# Antibody recognition of a bacterial nucleotidyltransferase domain-containing protein

The target is a bacterial nucleotidyltransferase domain-containing protein.

Target sequence: MVHRIVERFGPEKIILFGSHARGDAGPDSDVDLLVVMPVTGSKRDKMVEIGVALHDIPLPKDIIVTTPEDFEWRKEIVGTIERSAVQEGKVLYARTEYGAIHAPRSRVRAHSPSAA

Starting antibody Fv, numbered sequentially along each chain: VH: EVKLHQSGAELVNPGASVKISCKAPGYDLTTIGIEWVKQRPGHGLEWIGEIWPGLGIINYNEKFKDKATFTADTSSNTAYMQLSSLTSDDSAVYYCAKKPFTYWGQGTTVTVSS VL: DIELTQSPSSMYASLGERVTITCKASQDIDKDVNWFQQKPGKSPKTLIYHADNLADGVPSRFSGSGSGQDYSLIISSLEFEDMGIYYCLQYDTRPYTFGGGTKLELK

A model of the two together, with the target as the first chain:
């Protein structure tokens, strides 16, 4: 899932939040992902676009999109998903400085192991 | 009490340019975004755009993309808006604000002589 | 562009009265709404941000509520210093837009 989002959409960061990040997920709990990426139009349309790209994955999931600039101020606001993601989330992917994206030697982020 | 502080009033000729400053002494400009807003009597308030200097991001309202240019000097903790090719329609009070509009500068009045 | 329609456009109210001002957006704006006050010749002062958060230094008689397209600013007990013009604004979708304002006058 994370690798497909990275490959097709080029996000700067992906953060797992919600019950799976807290470690209290039940069998029917959604996998909640915050995708931090540039958006030139509607964030809601981008969320739908990502959802369509992941349609064939049988996991219950909830994909939220934010922009890098919106992430920076929204994470300070009580009641936002960005704040919850910072407080309880786990970084699954982060782009390195200057846009380098690399699985094995990320300097500032957690990285999902590659499945193959 | 430390606030956004804007440069003083400007009286300018048509066709000239003006550069409005917005000092942010209570903030680190590398960690915040700055909004720019125009207010005219009878036209309400209009968002001109935003600059986020630490991220290198600028978003202009399409209506103002050929009128306004945003810059920032993080060493002086100051954001700037330049207005070009001034006409009487540019006569207004201009505000900077901390994103997302949580704190407003005192405003800068620009008067374009007719 | 998202239109914000404020109601009423103007009103008179008495000291101690509960005042409610509404802001309706032309589409869902997901609580990305601020309320601010502007007095004649003064800069805006933010009262409420993100629909229901009280800004620092703002008296607790001010509150905000709403979701989706419908938002309200509430003054629980009007005081003399509350006279002025009240605006909503949205920052959900660029370009960001402002309501037309509500002029609040003491009766």

All structures and binding effects here are model predictions, and experiments might show otherwise.

## Round 1: Heavy-chain L55I

Heavy-chain Leu55, in CDR-H2, rests against target Glu69 and Glu72. The L55I variant's predicted binding is on par with that of the starting design. Isoleucine keeps only the Glu72 contact, while small contacts form elsewhere, suggesting that the exact branching matters little. The starting design remains the current lead.

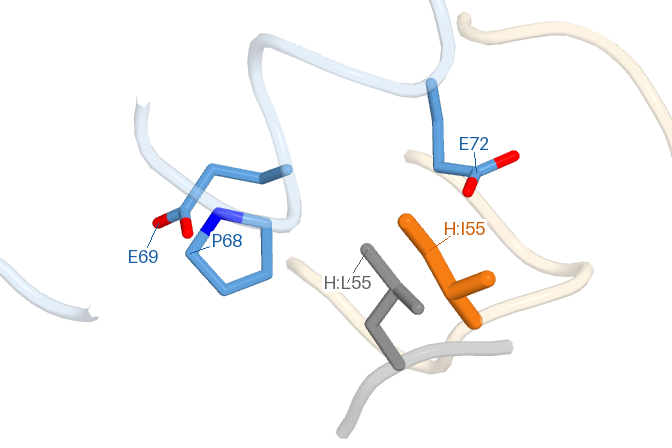
Heavy-chain L55I beside target Pro68, Glu69 and Glu72, with the old side chain gray, the new one orange and target residues blue. These views use one predicted model apiece and draw its polar contacts as dashes; some don't hold up in repeat predictions, and the text doesn't count them.

## Round 2: Light-chain I29Y and T93V

Light-chain Ile29 (CDR-L1) makes no lasting target contact, and Thr93 (CDR-L3) grazes target Arg44. With I29Y and T93V, the complex is expected to form about as readily. Neither new side chain holds onto the target, and the pair is dropped.

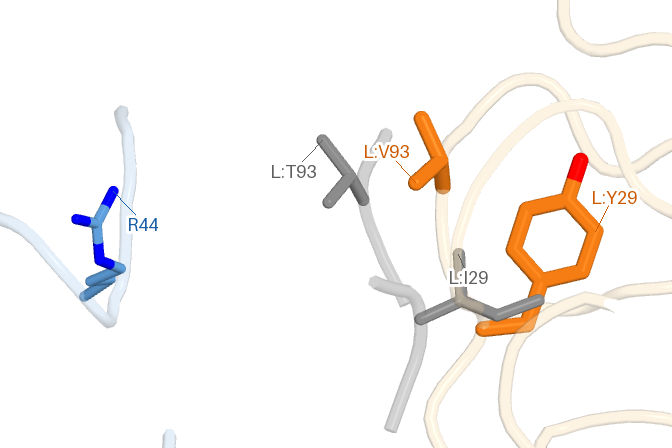
Light-chain I29Y and T93V with target Arg44.

## Round 3: Light-chain K31M

Light-chain Lys31, in CDR-L1, does not engage the target. The prediction for K31M is that binding stays flat. Methionine finds no partner either, which probably explains the indifference to charge here. Lysine stays.

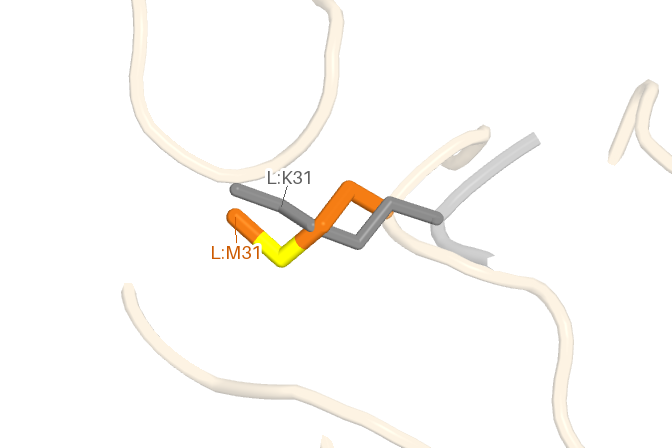
Light-chain K31M, with no target residue near enough to draw.

## Round 4: Light-chain H50L

Light-chain His50, in CDR-L2, lies against target Ile77 and Thr80. The binder bearing H50L is predicted to far outperform the current lead, and replaces it.

The binder repositions, and leucine contacts target Trp73 and Ile77. A nonpolar side chain probably suits this greasy patch better than a polar imidazole. The gain comes even though light-chain Arg94 loses its salt bridge to target Asp70 and heavy-chain Glu50 approaches the like-charged target Glu69.

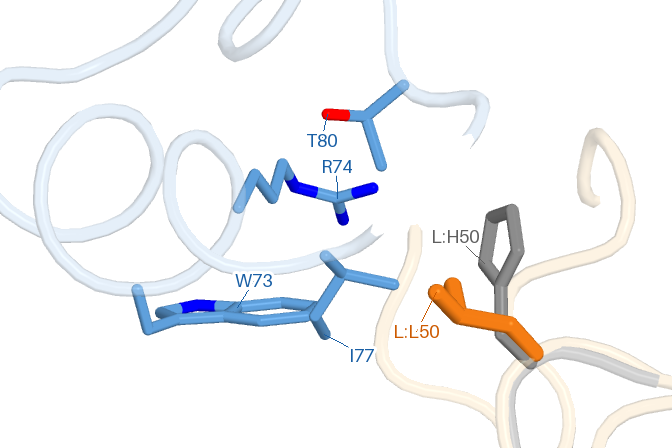
Light-chain H50L with target Trp73, Arg74, Ile77 and Thr80, the old binder overlaid on the new pose.

## Round 5: Light-chain Y91S

Light-chain Tyr91, in CDR-L3, leans on target Trp73. Modelled binding of the Y91S variant roughly matches that of the current lead. Serine loses the contact, but in the shifted pose light-chain Asp28 and Asp32 form salt bridges with target Arg44 and Lys43, respectively, and these may compensate. Tyrosine is retained.

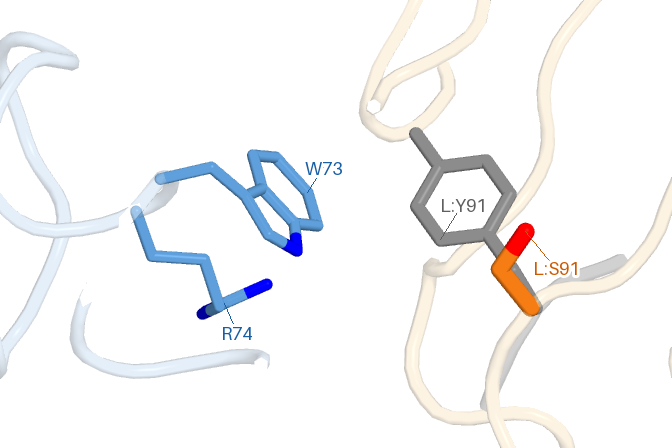
Light-chain Y91S with target Trp73 and Arg74.

## Round 6: Heavy-chain P100F

Heavy-chain Pro100, in CDR-H3, also touches target Trp73. After P100F, the complex is expected to form less readily. Phenylalanine reaches target Glu69 as well as Trp73, and the pose moves. The larger ring may crowd the site, or the loop may need proline's rigidity. Proline stays.

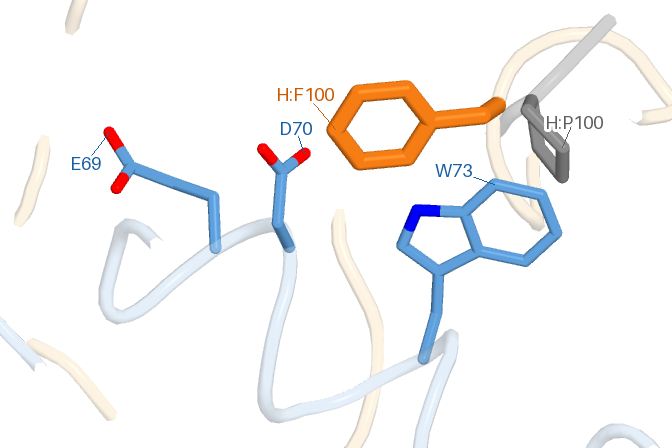
Heavy-chain P100F with target Glu69, Asp70 and Trp73.

## Round 7: Light-chain K31N and L50H

Light-chain Lys31 has no steady partner, whereas Leu50 contacts target Trp73 and Ile77. For K31N with L50H, predicted binding is sharply down, and both are discarded. Asn31 stays unengaged, histidine returns to target Ile77 and Thr80, and light-chain Asp92 loses its salt bridge to target Arg44. Undoing round 4 is the likely cause, though this pairing cannot establish it.

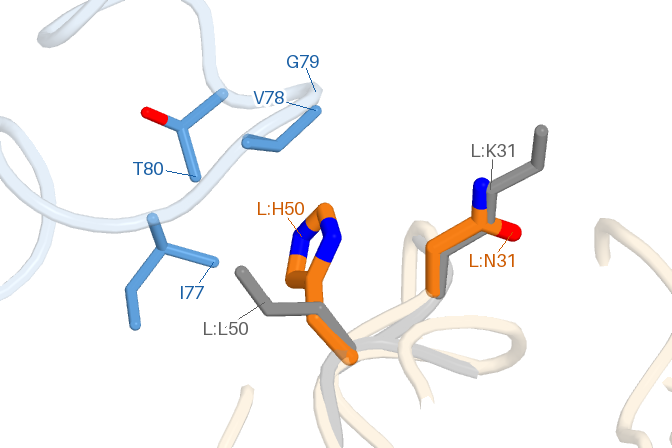
Light-chain K31N and L50H with target Ile77, Val78, Gly79 and Thr80, the old binder overlaid on the new pose.

## Round 8: Light-chain D30Y and L50W

Light-chain Asp30, in CDR-L1, brushes target Arg44, while Leu50 sits on Trp73 and Ile77. The binder bearing D30Y and L50W is predicted to perform like the current lead. Tyr30 lies against Arg44, and Trp50 leaves Trp73 to cover target Ile77, Gly79 and Thr80. Position 50 may accept another large hydrophobic group, although the two effects could be offsetting. Neither is kept.

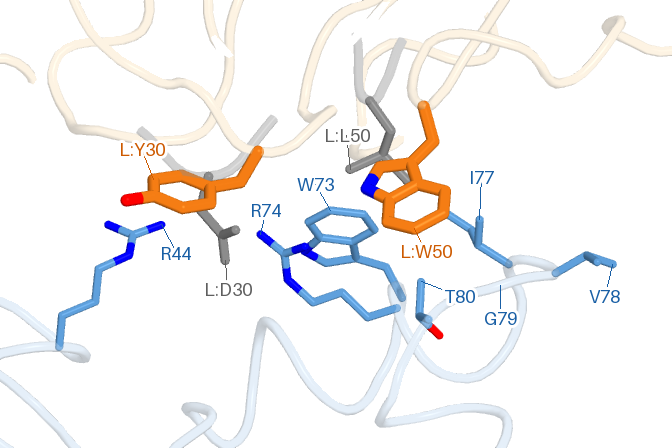
Light-chain D30Y and L50W with target Arg44, Trp73, Arg74 and Ile77 through Thr80.

## Round 9: Light-chain L50G and R94N

Light-chain Leu50 covers the hydrophobic patch. Arg94, in CDR-L3, hydrogen-bonds to the backbone of target Val39 and forms a salt bridge with Glu69. The variant with L50G and R94N has far weaker predicted binding and is rejected. It has no reliable modelled pose. Removing either the nonpolar side chain or the positive charge could be responsible.

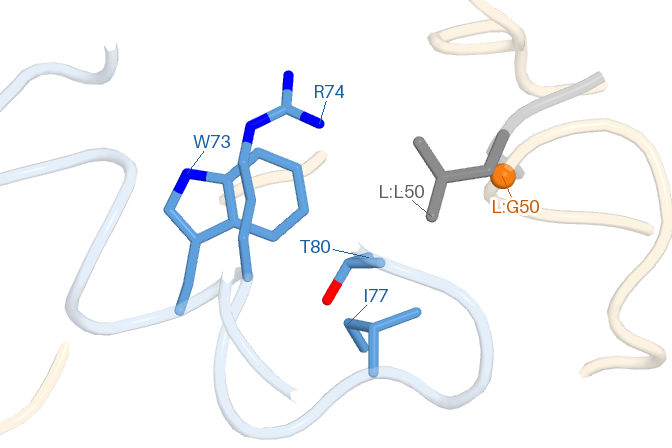
Light-chain L50G with target Trp73, Arg74, Ile77 and Thr80.

## Round 10: Light-chain T93V

Light-chain Thr93 only skims target Arg44. With T93V alone, the complex is expected to form more readily, and this variant becomes the current lead.

The pose adjusts, and valine lightly touches the target's loop at Gly41 and Ser42. Exchanging a hydroxyl for a methyl may ease burial, but such faint contacts explain little. The neutral result in round 2 came with I29Y and before H50L, so context appears to matter.

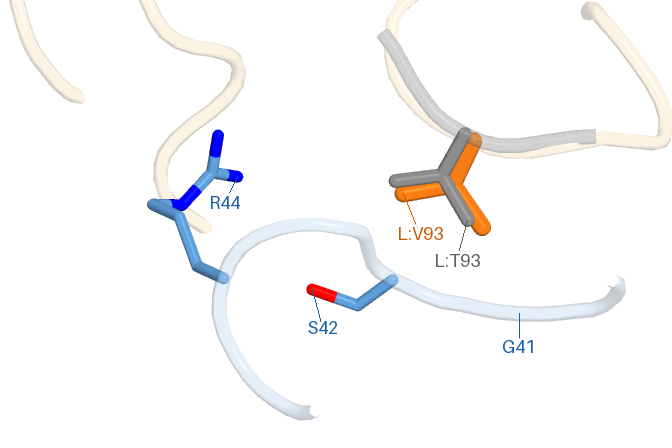
Light-chain T93V with target Gly41, Ser42 and Arg44.

## Round 11: Light-chain D32Y and N53L

Light-chain Asp32 (CDR-L1) forms a salt bridge with target Arg74, and Asn53 (CDR-L2) has no stable contact. For D32Y with N53L, predicted binding is up, and both enter the current lead.

Tyr32 hydrogen-bonds to target Lys43 and Arg74 and nestles against both and Trp73, while Leu53 just reaches target Ile77. In the shifted pose, light-chain Asp28 gains a salt bridge to target Arg44 and Asp30 settles against it. Tyrosine's ring and hydroxyl plausibly suit this aromatic and basic site, but the credit belongs to the pair.

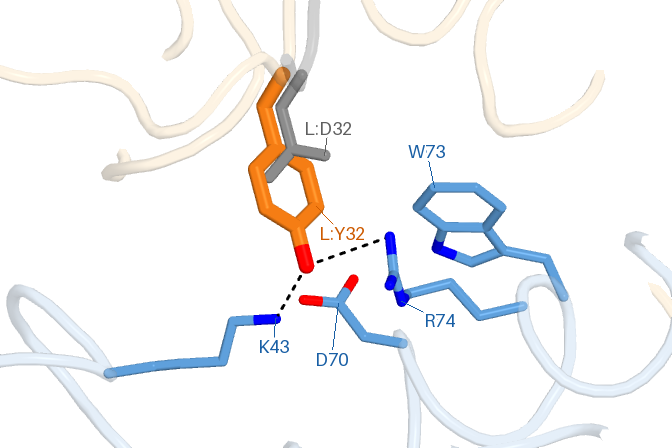
Light-chain D32Y with target Lys43, Asp70, Trp73 and Arg74.

## Round 12: Heavy-chain L55Y and light-chain D28S

Heavy-chain Leu55 now touches target Glu72. Light-chain Asp28, in CDR-L1, holds target Arg44 by a salt bridge and a backbone hydrogen bond. The binder bearing L55Y and D28S is predicted to fall far short of the current lead, which stands.

Tyr55 adds a hydrogen bond to Glu72, and Ser28 keeps only the backbone bond. Light-chain Arg94 also releases target Val39. The lost charge pair or tyrosine's bulk could be at fault.

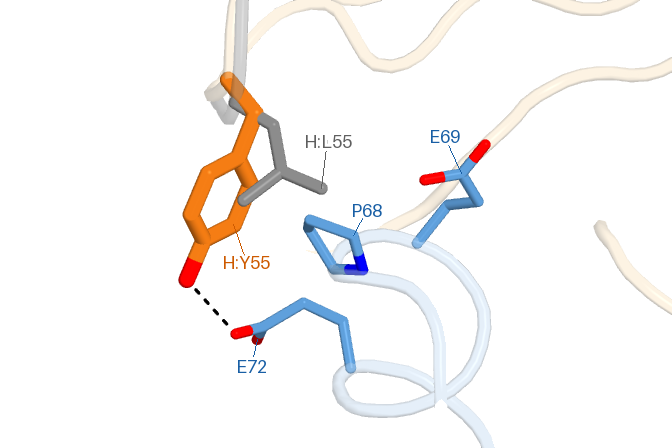
Heavy-chain L55Y with target Pro68, Glu69 and Glu72.

## Round 13: Light-chain D92Q

Light-chain Asp92, in CDR-L3, forms a salt bridge with target Arg44. The D92Q variant's computed binding is much weaker, so aspartate stays. Neutral glutamine makes no lasting contact. Light-chain Asp28 loses its backbone bond to Arg44, Asp30 its packing there, and Arg94 its bond to target Val39. Asp92 therefore seems to anchor a wider network.

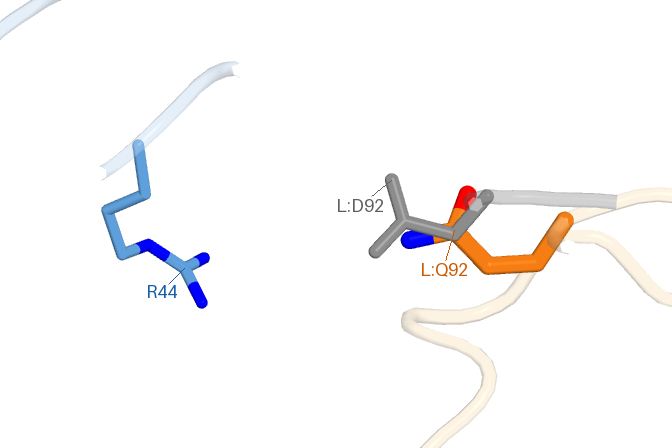
Light-chain D92Q with target Arg44.

## Round 14: Light-chain L50H

Light-chain Leu50 still bridges target Trp73 and Ile77. With L50H alone, the complex is expected to form far less readily, and leucine is retained. Histidine touches only Ile77, and the displaced binder loses the links from light-chain Asp28 to target Arg44. New salt bridges elsewhere do not make up the loss, supporting a preference for hydrophobic character at position 50.

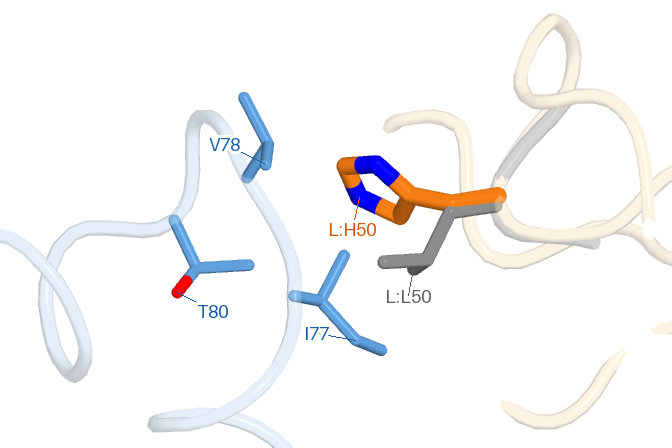
Light-chain L50H with target Ile77, Val78 and Thr80, the old binder overlaid on the new pose.

## Round 15: Light-chain Y32L

Light-chain Tyr32 engages target Lys43, Trp73 and Arg74. For Y32L, predicted binding drops steeply, so tyrosine stays. Leucine preserves only the Trp73 contact and offers no side-chain hydrogen bonds. Hydrophobicity alone is apparently insufficient beside the two basic residues.

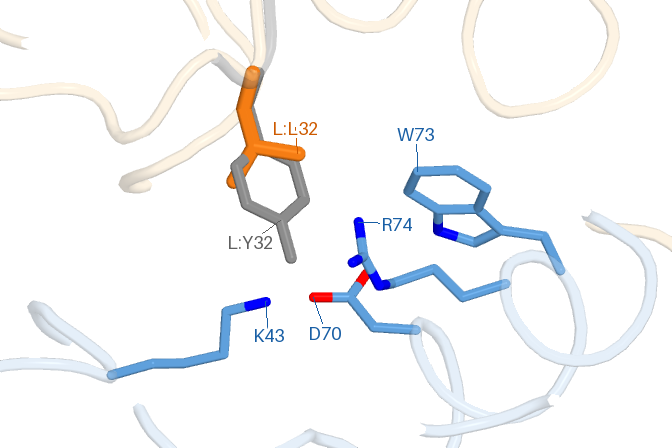
Light-chain Y32L with target Lys43, Asp70, Trp73 and Arg74.

## Round 16: Heavy-chain P100L and light-chain R94T

Heavy-chain Pro100 meets target Trp73, while light-chain Arg94 links target Val39 and Glu69. The binder bearing P100L and R94T is predicted to underperform the current lead by a wide margin, and is set aside. Its placement is too uncertain to assign contacts. Changes at both positions appeared in earlier losses, so either may contribute.

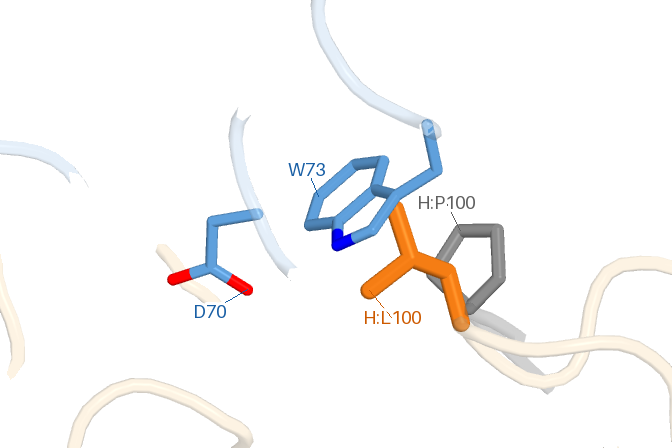
Heavy-chain P100L with target Asp70 and Trp73, the variant overlaid on the current lead's pose.

## Round 17: Light-chain V93E

Light-chain Val93 now lies against target Gly41 and Ser42. Modelled binding of the V93E variant is far weaker, and valine is kept.

Glutamate gains a hydrogen bond to Ser42 and a salt bridge to target Arg44. However, light-chain Asp30 loses its packing and salt bridge with Arg44, and Tyr32 its hydrogen bond to target Lys43. The extra acid may compete with those already around Arg44.

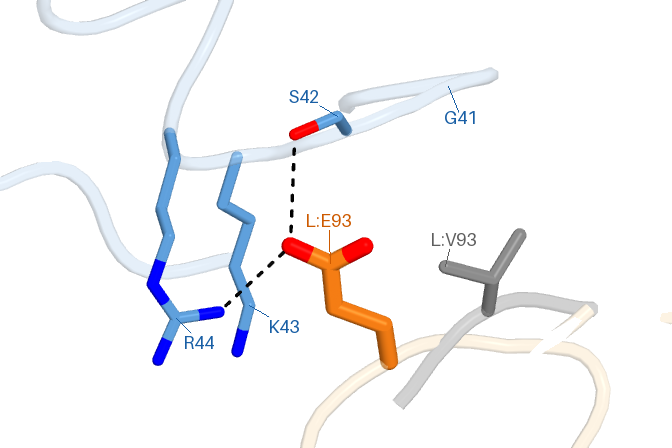
Light-chain V93E with target Gly41, Ser42, Lys43 and Arg44.

## Round 18: Light-chain R94E

Light-chain Arg94 binds the backbone of target Val39 and the carboxylate of Glu69. After R94E, the complex is expected to form much less readily, and arginine stays. No dependable pose emerges. Glutamate cannot donate arginine's hydrogen bond and would probably repel Glu69. Losing those interactions could also account for rounds 9 and 16.

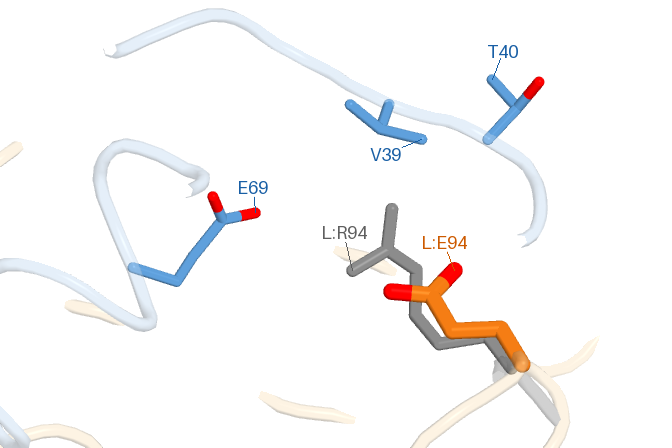
Light-chain R94E with target Val39, Thr40 and Glu69, the variant overlaid on the current lead's pose.

## The final design

The best design is the lead from round 11, carrying light-chain D32Y, H50L, N53L and T93V. Its interface is modelled with confidence, and its predicted binding is far stronger than at the start.

Final sequence: VH: EVKLHQSGAELVNPGASVKISCKAPGYDLTTIGIEWVKQRPGHGLEWIGEIWPGLGIINYNEKFKDKATFTADTSSNTAYMQLSSLTSDDSAVYYCAKKPFTYWGQGTTVTVSS VL: DIELTQSPSSMYASLGERVTITCKASQDIDKYVNWFQQKPGKSPKTLIYLADLLADGVPSRFSGSGSGQDYSLIISSLEFEDMGIYYCLQYDVRPYTFGGGTKLELK

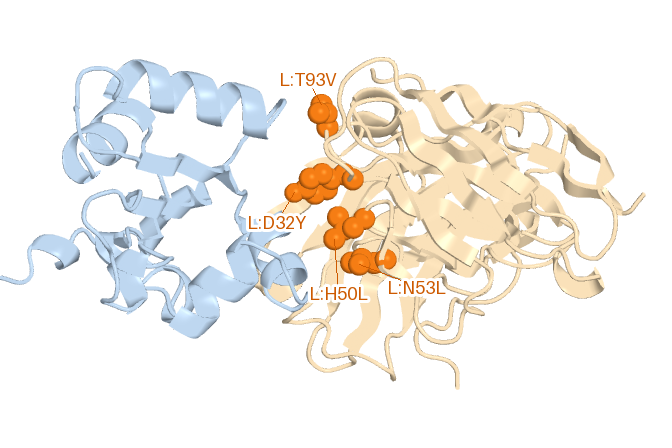
The final complex, with the target pale blue, the binder pale orange and side chains that differ from the start as orange spheres.

## What the target wants

Around target Trp73 and Ile77, the predictions favor a hydrophobic side chain at light-chain 50, with leucine the best supported. At light-chain 32 they favor tyrosine, which both packs and hydrogen-bonds at target Lys43 and Arg74. Heavy-chain Pro100 is preferred against Trp73, while heavy-chain Trp52, Ile57, Asn59 and Lys99 contact the same helix but are untested.

Charges need precise placement. The predictions favor light-chain Asp92, probably helped by Asp28, at target Arg44, and light-chain Arg94 at target Val39 and Glu69. Between them, light-chain 93 does best with small, nonpolar valine.

They disfavor histidine at light-chain 50, leucine at 32, loss of charge at 92, acids at 93 or 94, and phenylalanine at heavy-chain 100. An added contact is no sure gain when it displaces existing ones.